The target was a glutaredoxin family protein from an Actinomycetes bacterium. Its site combined helices, strands and loops, with aromatic and aliphatic side chains lying among charged ones.

Target sequence: MPEQIQLTLVVRQGCHLCEVAEGNLARVLGRFSEEYPDTGYEVELAEIDSSPEFQKYTDEIPVLLINGKQVAFWRIDEDRVFEQLRILV

The starting design was a minibinder of 93 residues: SLEDKIQKLRDIINIIKSMVRDLEEEGEEADFDEIIMYGNYMQKAFAKIRGEVISESQFRAAMRTIEKLKKNAMNRDVEGTIRDSRELINILQ

Every structure and every effect on binding described here came from computer prediction, and none was measured in a laboratory.

At the start, the binder's first helix lay along the target's Phe73, Trp74 and Arg75. Its second helix met the target's Leu17, Trp74 and Asp59, and the loop between them reached the target's His16. This design was the initial parent sequence, which a candidate replaced only by ranking above it.

Assessment of the first candidate, p.Ile15Leu + p.Tyr41Phe, placed its predicted binding far below that of the parent sequence. Binder Ile15, in the first helix, had rested against the target's Phe73, Trp74 and Arg75, while Tyr41, in the second, had met Leu17 and Trp74. The swaps merely moved a branch and removed a hydroxyl, yet the model could no longer place the binder with confidence. Either could have been responsible.

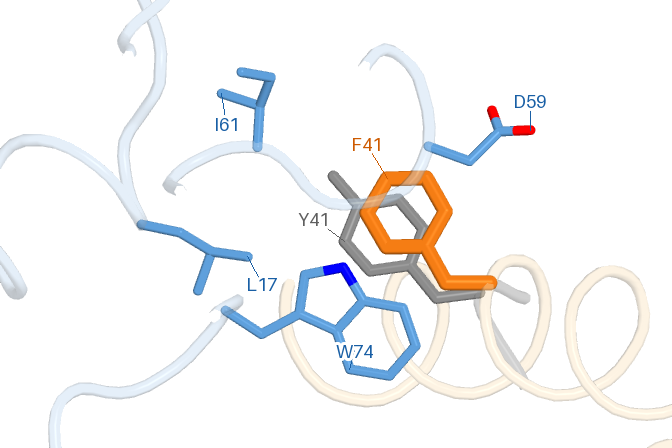
The p.Tyr41Phe swap beside target Leu17, Asp59, Ile61 and Trp74, with the old side chain gray, the new one orange and the target's residues blue. Dashes in these pictures mark polar contacts in a single prediction; the text counts only contacts that most of the models share.

Bearing p.Lys8Arg + p.Ser18Arg, the binder was predicted to hold the target far less strongly. In the first helix, Lys8 had formed a salt bridge with target Glu60, hydrogen-bonded to Gln70 and leaned on Phe73, and Ser18 had touched target Arg75. No reliable complex emerged. Arginine kept the charge at position 8, but at 18 it may have brought bulk and repulsion beside Arg75.

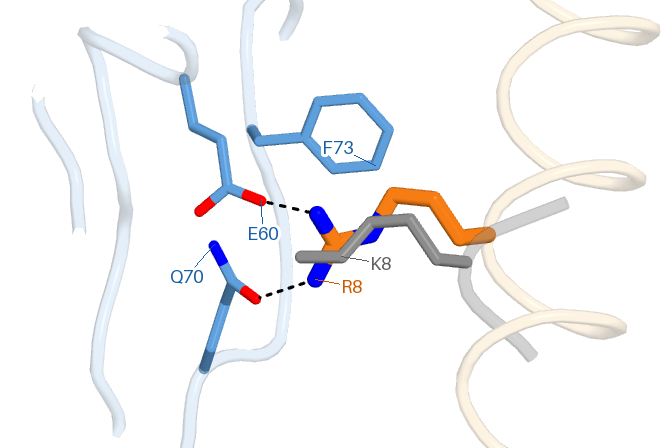
The p.Lys8Arg swap with target Glu60, Gln70 and Phe73.

Next came p.Ile15Met, probably a far looser binder than the parent sequence. The branched isoleucine that had fitted against target Phe73, Trp74 and Arg75 became a flexible, unbranched chain, and the binder's placement turned uncertain. Since this swap stood alone, it suggested that greasiness was insufficient here and that shape mattered too.

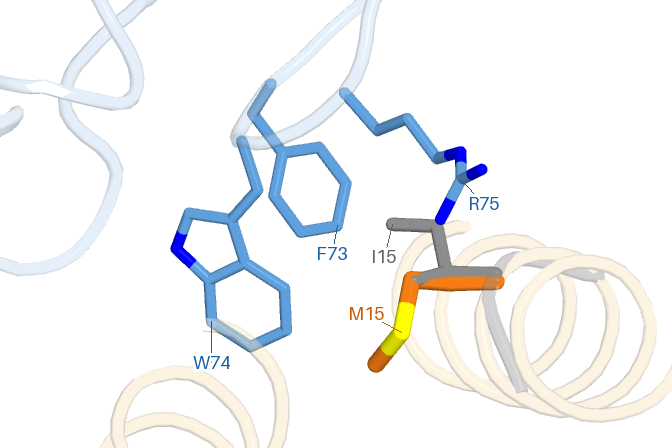
The p.Ile15Met variant overlaid on the parent's pose, with target Phe73, Trp74 and Arg75.

Evaluation of p.Glu34Trp put it far below the parent sequence in predicted binding. Binder Glu34, in the second helix, had lain against target Leu17. A tryptophan might seem a natural partner for leucine, but the model found no convincing arrangement. The large ring may not have fitted, or the acid may have been useful near the target's Arg75.

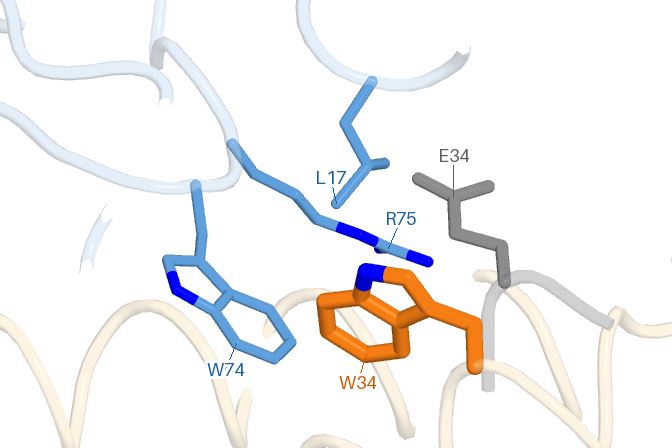
The p.Glu34Trp swap with target Leu17, Trp74 and Arg75.

With p.Asp33Gln, the binder was expected to grip the target more strongly. Asp33, early in the second helix, had made no lasting contact, whereas glutamine reached the target's His16. Binder Asp31 also settled against that histidine, although Lys8 lost its hydrogen bond to target Gln70. The longer, neutral side chain plausibly helped by covering the ring. This candidate became the parent sequence.

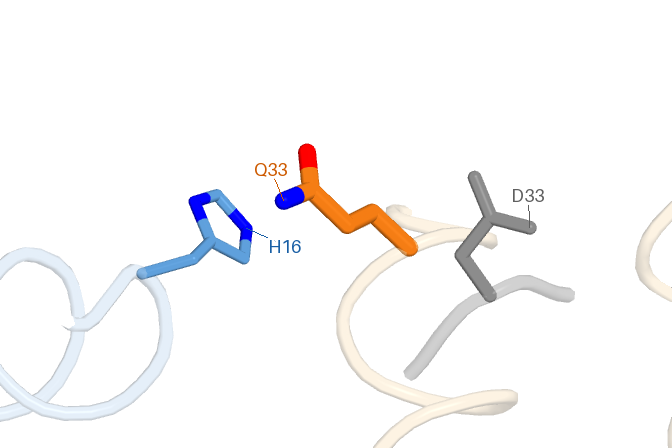
The p.Asp33Gln swap with target His16.

Then came p.Lys8Ala, likely to bind far more loosely than the new parent sequence. Binder Lys8 had paired with target Glu60 and laid its chain against Phe73. Alanine lost the salt bridge and only grazed the ring. Lysine apparently did double duty, offering a charged tip to the acid and a hydrocarbon stem to the aromatic.

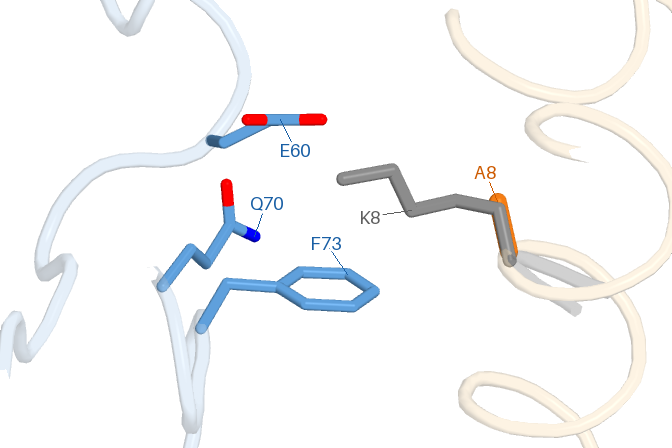
The p.Lys8Ala swap with target Glu60, Gln70 and Phe73.

The prediction for p.Tyr38Asp fell far below that for the parent sequence. From the second helix, binder Tyr38 had spanned target Leu17, Trp74 and Arg75 and hydrogen-bonded to the arginine. With aspartate there, no dependable pose was found. A short acid probably could not replace the ring's broad surface, even with a positive partner nearby.

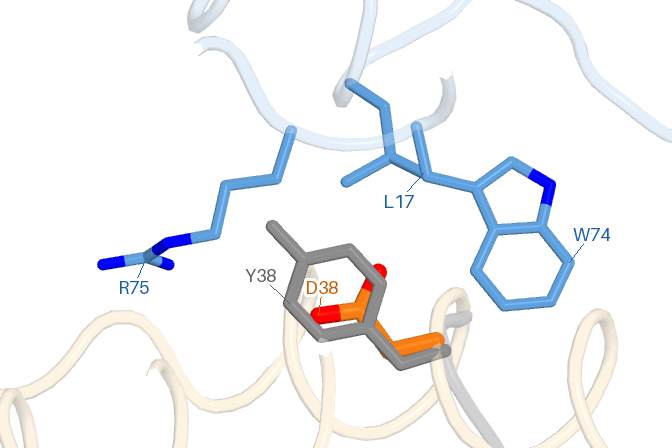
The p.Tyr38Asp variant overlaid on the parent's pose, with target Leu17, Trp74 and Arg75.

Carrying p.Ile12Leu + p.Tyr38Phe + p.Tyr41His, the binder was modelled as binding far less strongly. Its Ile12 had sat against target Phe73 and Trp74. In this parent, Tyr41 touched Leu17, Asp59 and Trp74 and hydrogen-bonded to the backbone of target Ile61. The swaps reshaped the isoleucine and removed both tyrosine hydroxyls, including the one Tyr38 had offered Arg75. The resulting pose was too uncertain to interpret, and no swap could be singled out.

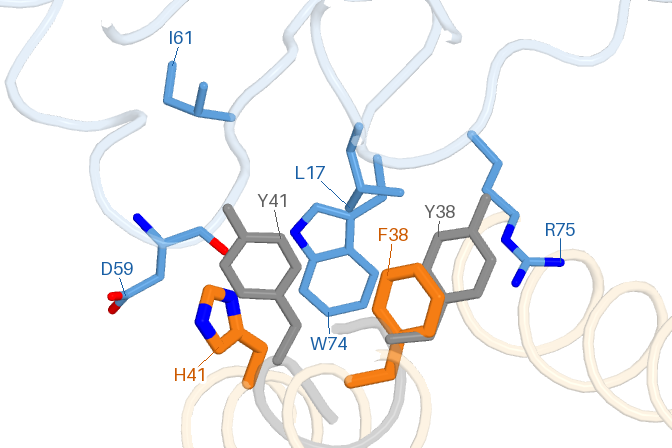
The p.Tyr41His and p.Tyr38Phe swaps with target Leu17, Asp59, Ile61, Trp74 and Arg75.

The candidate p.Asp11Ser + p.Met42Ala + p.Ala45Met was probably far looser than the parent sequence. Serine kept the contact that binder Asp11 had made with target Phe73. In the second helix, Ala42 scarcely reached target Trp74, which methionine had covered, and the new Met45 met Glu60 where alanine had met Trp74. Binder Lys8 regained its bond to Gln70, but Ile15 left Phe73. Thinner packing on the aromatic rings was a plausible cause, though the swaps were not separated.

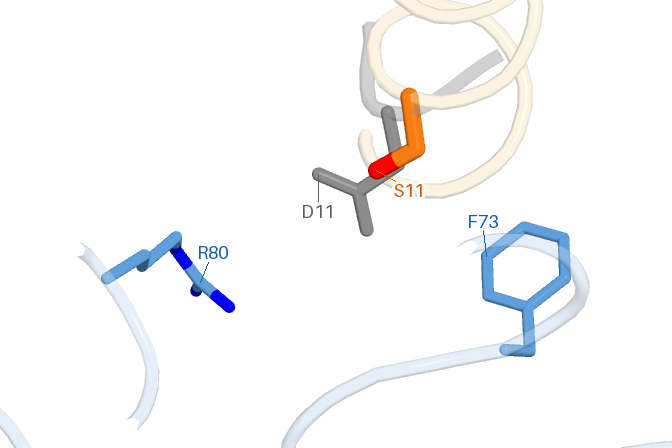
The p.Asp11Ser swap with target Phe73 and Arg80.

Assessment of p.Ser18Phe placed its predicted binding below that of the parent sequence. Serine had touched target Arg75, and phenylalanine reached both Arg75 and Asp77. Meanwhile, binder Ile15 lost its contact with Arg75, and Glu34 lost a salt bridge it had made with the same residue. The ring seemed to win its contacts by crowding the arginine away from other partners.

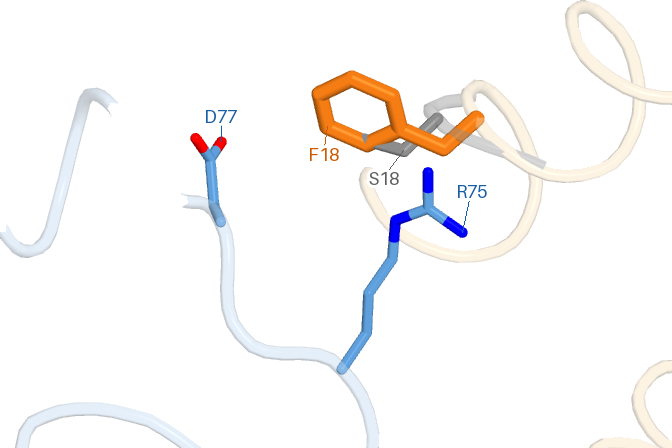
The p.Ser18Phe swap with target Arg75 and Asp77.

Bearing p.Ser18Thr + p.Gln33Ser, the binder was expected to bind far less strongly. Threonine still touched target Arg75, but serine at 33 no longer held His16, and binder Tyr41 lost its hydrogen bond to the backbone of target Ile61. Giving up the histidine contact probably hurt, and the added branch at 18 may also have contributed.

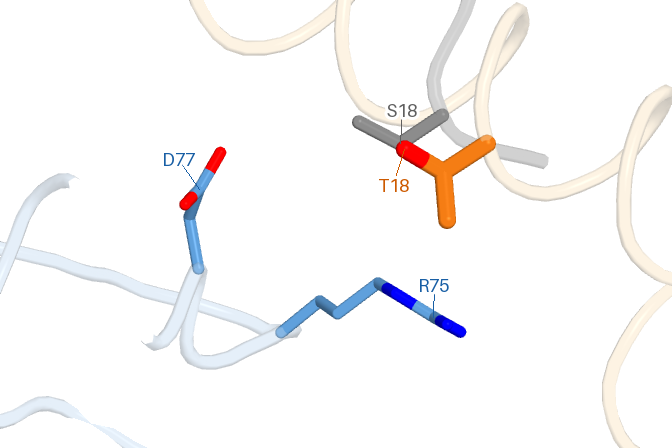
The p.Ser18Thr swap with target Arg75 and Asp77.

Next was p.Asp22Glu + p.Ala45Gly, likely far looser than the parent sequence. Binder Asp22, in the first helix, had formed a salt bridge with target Arg75, and Ala45 had touched Trp74. The model could not settle on a trustworthy complex. Glutamate kept the charge but changed its reach, while glycine removed a methyl group and may have loosened the second helix.

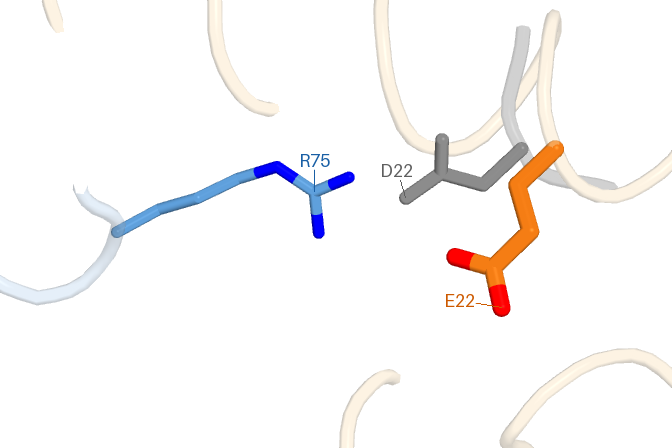
The p.Asp22Glu swap with target Arg75.

Evaluation of p.Ile12Leu + p.Gln33Met put it far below the parent sequence in predicted binding. Binder Ile12 had lain on target Phe73 and Trp74, and Gln33 on His16. No reliable pose remained to show what their replacements did. Leucine at 12 had now appeared in two poor candidates, which cast suspicion on it, but it was never tested alone.

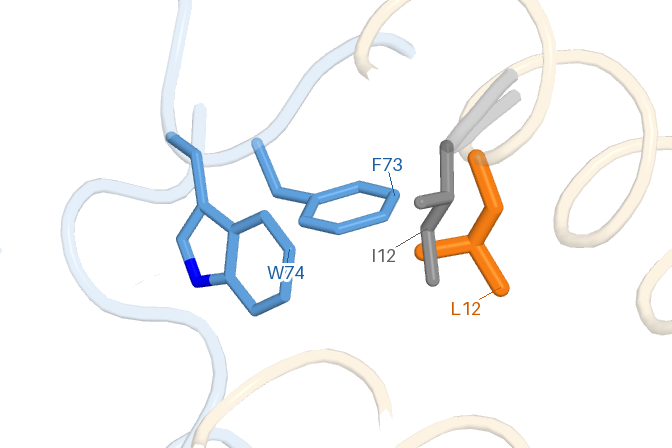
The p.Ile12Leu swap with target Phe73 and Trp74.

With p.Lys48Ile, the binder was predicted to hold the target less strongly. Binder Lys48, farther along the second helix, had formed a salt bridge with target Asp59, and isoleucine made no persistent contact. A short hydrocarbon presumably had little to offer that acidic loop.

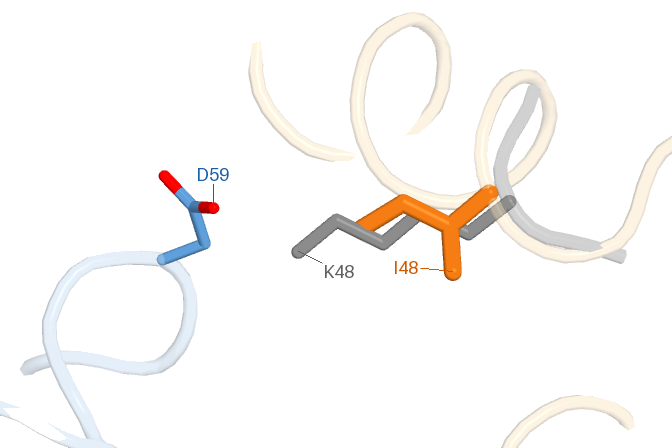
The p.Lys48Ile swap with target Asp59.

Then came p.Ser18Gly + p.Ile66Val, probably tighter than the parent sequence. Where serine had rested against target Arg75, glycine formed a hydrogen bond to it through the binder's backbone. Removing the side chain may have let the arginine approach the helix. Position 66, in the third helix, had no regular target contact before or after, so glycine was the likelier contributor, though it was not isolated. Both swaps passed into the parent sequence.

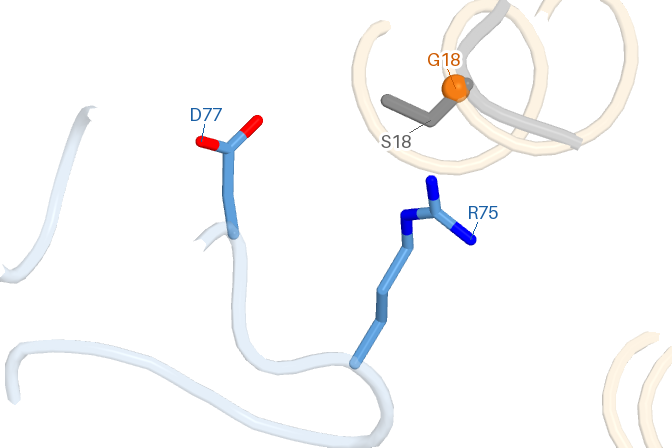
The p.Ser18Gly swap with target Arg75 and Asp77.

The prediction for p.Arg10Pro + p.Tyr41Asn + p.Ala45Met rose above that for the parent sequence. Binder Tyr41 had touched target Leu17, Asp59, Ile61 and Trp74, but asparagine kept only Trp74 and gave up the hydrogen bond to the Ile61 backbone. Met45 lay against Trp74, which alanine had by then only brushed. Binder Lys44 lost its salt bridge to Asp59, and position 10 stayed clear of the target, though proline usually strains a helix.

These contacts did not readily explain the gain. The smaller residue at 41 may have made room for methionine, which had met Glu60 instead in the earlier, poorer candidate that retained Tyr41. All three swaps were carried forward.

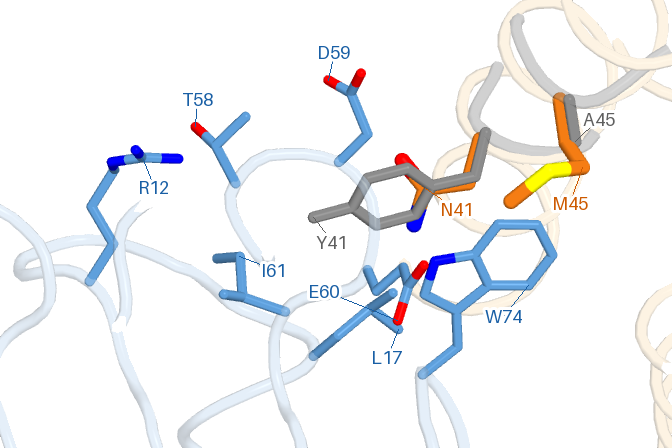
The p.Tyr41Asn and p.Ala45Met swaps with target Arg12, Leu17, Thr58, Asp59, Glu60, Ile61 and Trp74.

Carrying p.Lys48Tyr, the binder was modelled as binding less strongly than the parent sequence. The salt bridge to target Asp59 disappeared, tyrosine found no stable partner, and binder Ile12 slipped off target Phe73. Together with the isoleucine result, this suggested that position 48 served mainly through its positive charge.

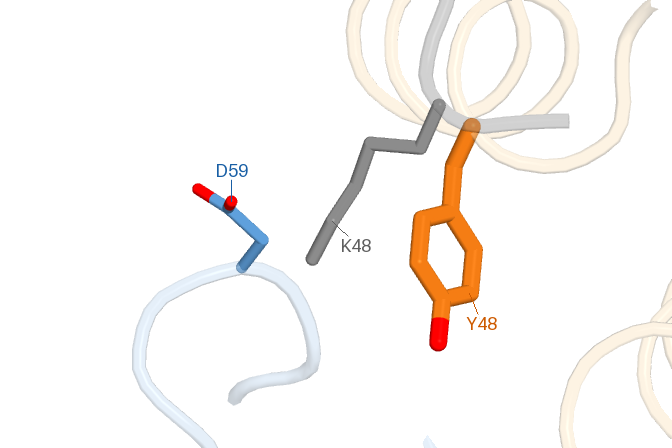
The p.Lys48Tyr swap with target Asp59.

The candidate p.Gly18Val + p.Asp22Asn was probably far looser than the parent sequence. Valine replaced the backbone hydrogen bond to target Arg75 with side-chain contact, and asparagine lost the salt bridge to it. Binder Glu34 also lost its bridge to Arg75, and Ile15 left Phe73. Binder Arg21 no longer sat near the like charge of Arg75, while Lys44 gained contact with target Asp59 and Met45 with Glu60. Those changes apparently could not offset the disrupted network around the arginine.

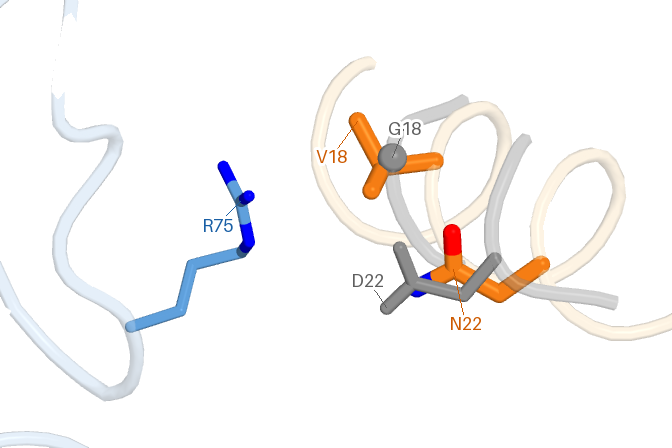
The p.Gly18Val and p.Asp22Asn swaps with target Arg75.

Assessment of p.Met37Asp + p.Arg60Asp placed its predicted binding above that of the parent sequence. In the second helix, aspartate at 37 touched target Leu17 just as methionine had. The binder's position 60, in the third helix, made no lasting target contact with either residue. The contacts therefore left the gain unexplained, and neither swap could be credited alone. Both were kept.

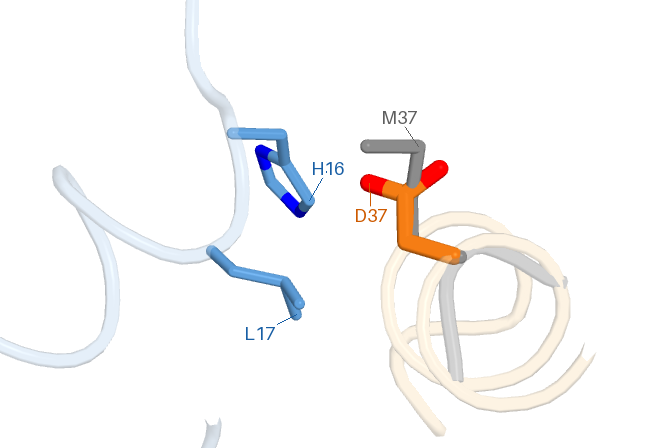
The p.Met37Asp swap with target His16 and Leu17.

That candidate was the best overall, with a confidently modelled interface and far better predicted binding than the start. It carried p.Arg10Pro + p.Ser18Gly + p.Asp33Gln + p.Met37Asp + p.Tyr41Asn + p.Ala45Met + p.Arg60Asp + p.Ile66Val.

Final sequence: SLEDKIQKLPDIINIIKGMVRDLEEEGEEADFQEIIDYGNNMQKMFAKIRGEVISESQFDAAMRTVEKLKKNAMNRDVEGTIRDSRELINILQ

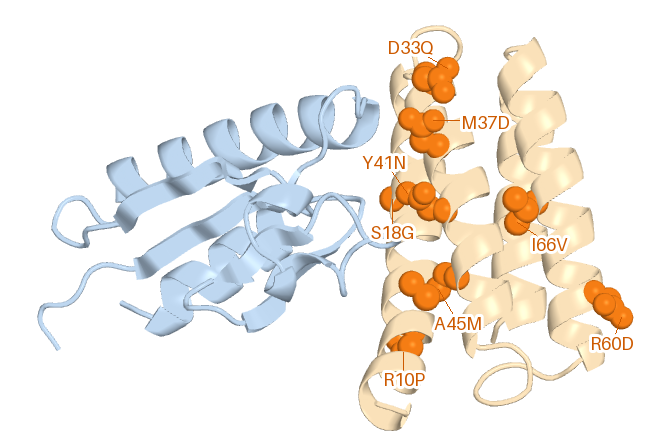
The whole final complex, with the target pale blue, the binder pale orange and the side chains that differ from the start shown as orange spheres.

Taken together, the predictions favored close hydrophobic packing on the target's Phe73 and Trp74. The binder supplied it with isoleucines at 12 and 15, a tyrosine at 38 that also reached Leu17 and Arg75, and methionines at 42 and 45, the latter alongside a small asparagine at 41. Around that core, they favored matching charges: binder Lys8 for target Glu60, Lys48 for Asp59, and Asp22 and Glu34 for Arg75, with Asp11 also pairing with Arg80 in the final model. Target Arg75 appeared to prefer the room left by glycine at 18, and His16 was well served by glutamine at 33 beside the binder's Asp31.

The predictions argued against bulk at binder position 18, tryptophan at 34, a short acid at 38, methionine at 15, and uncharged replacements for the lysines at 8 and 48. The swaps at 10, 37, 41, 45, 60 and 66 were favored only in combination, so their individual worth remained uncertain.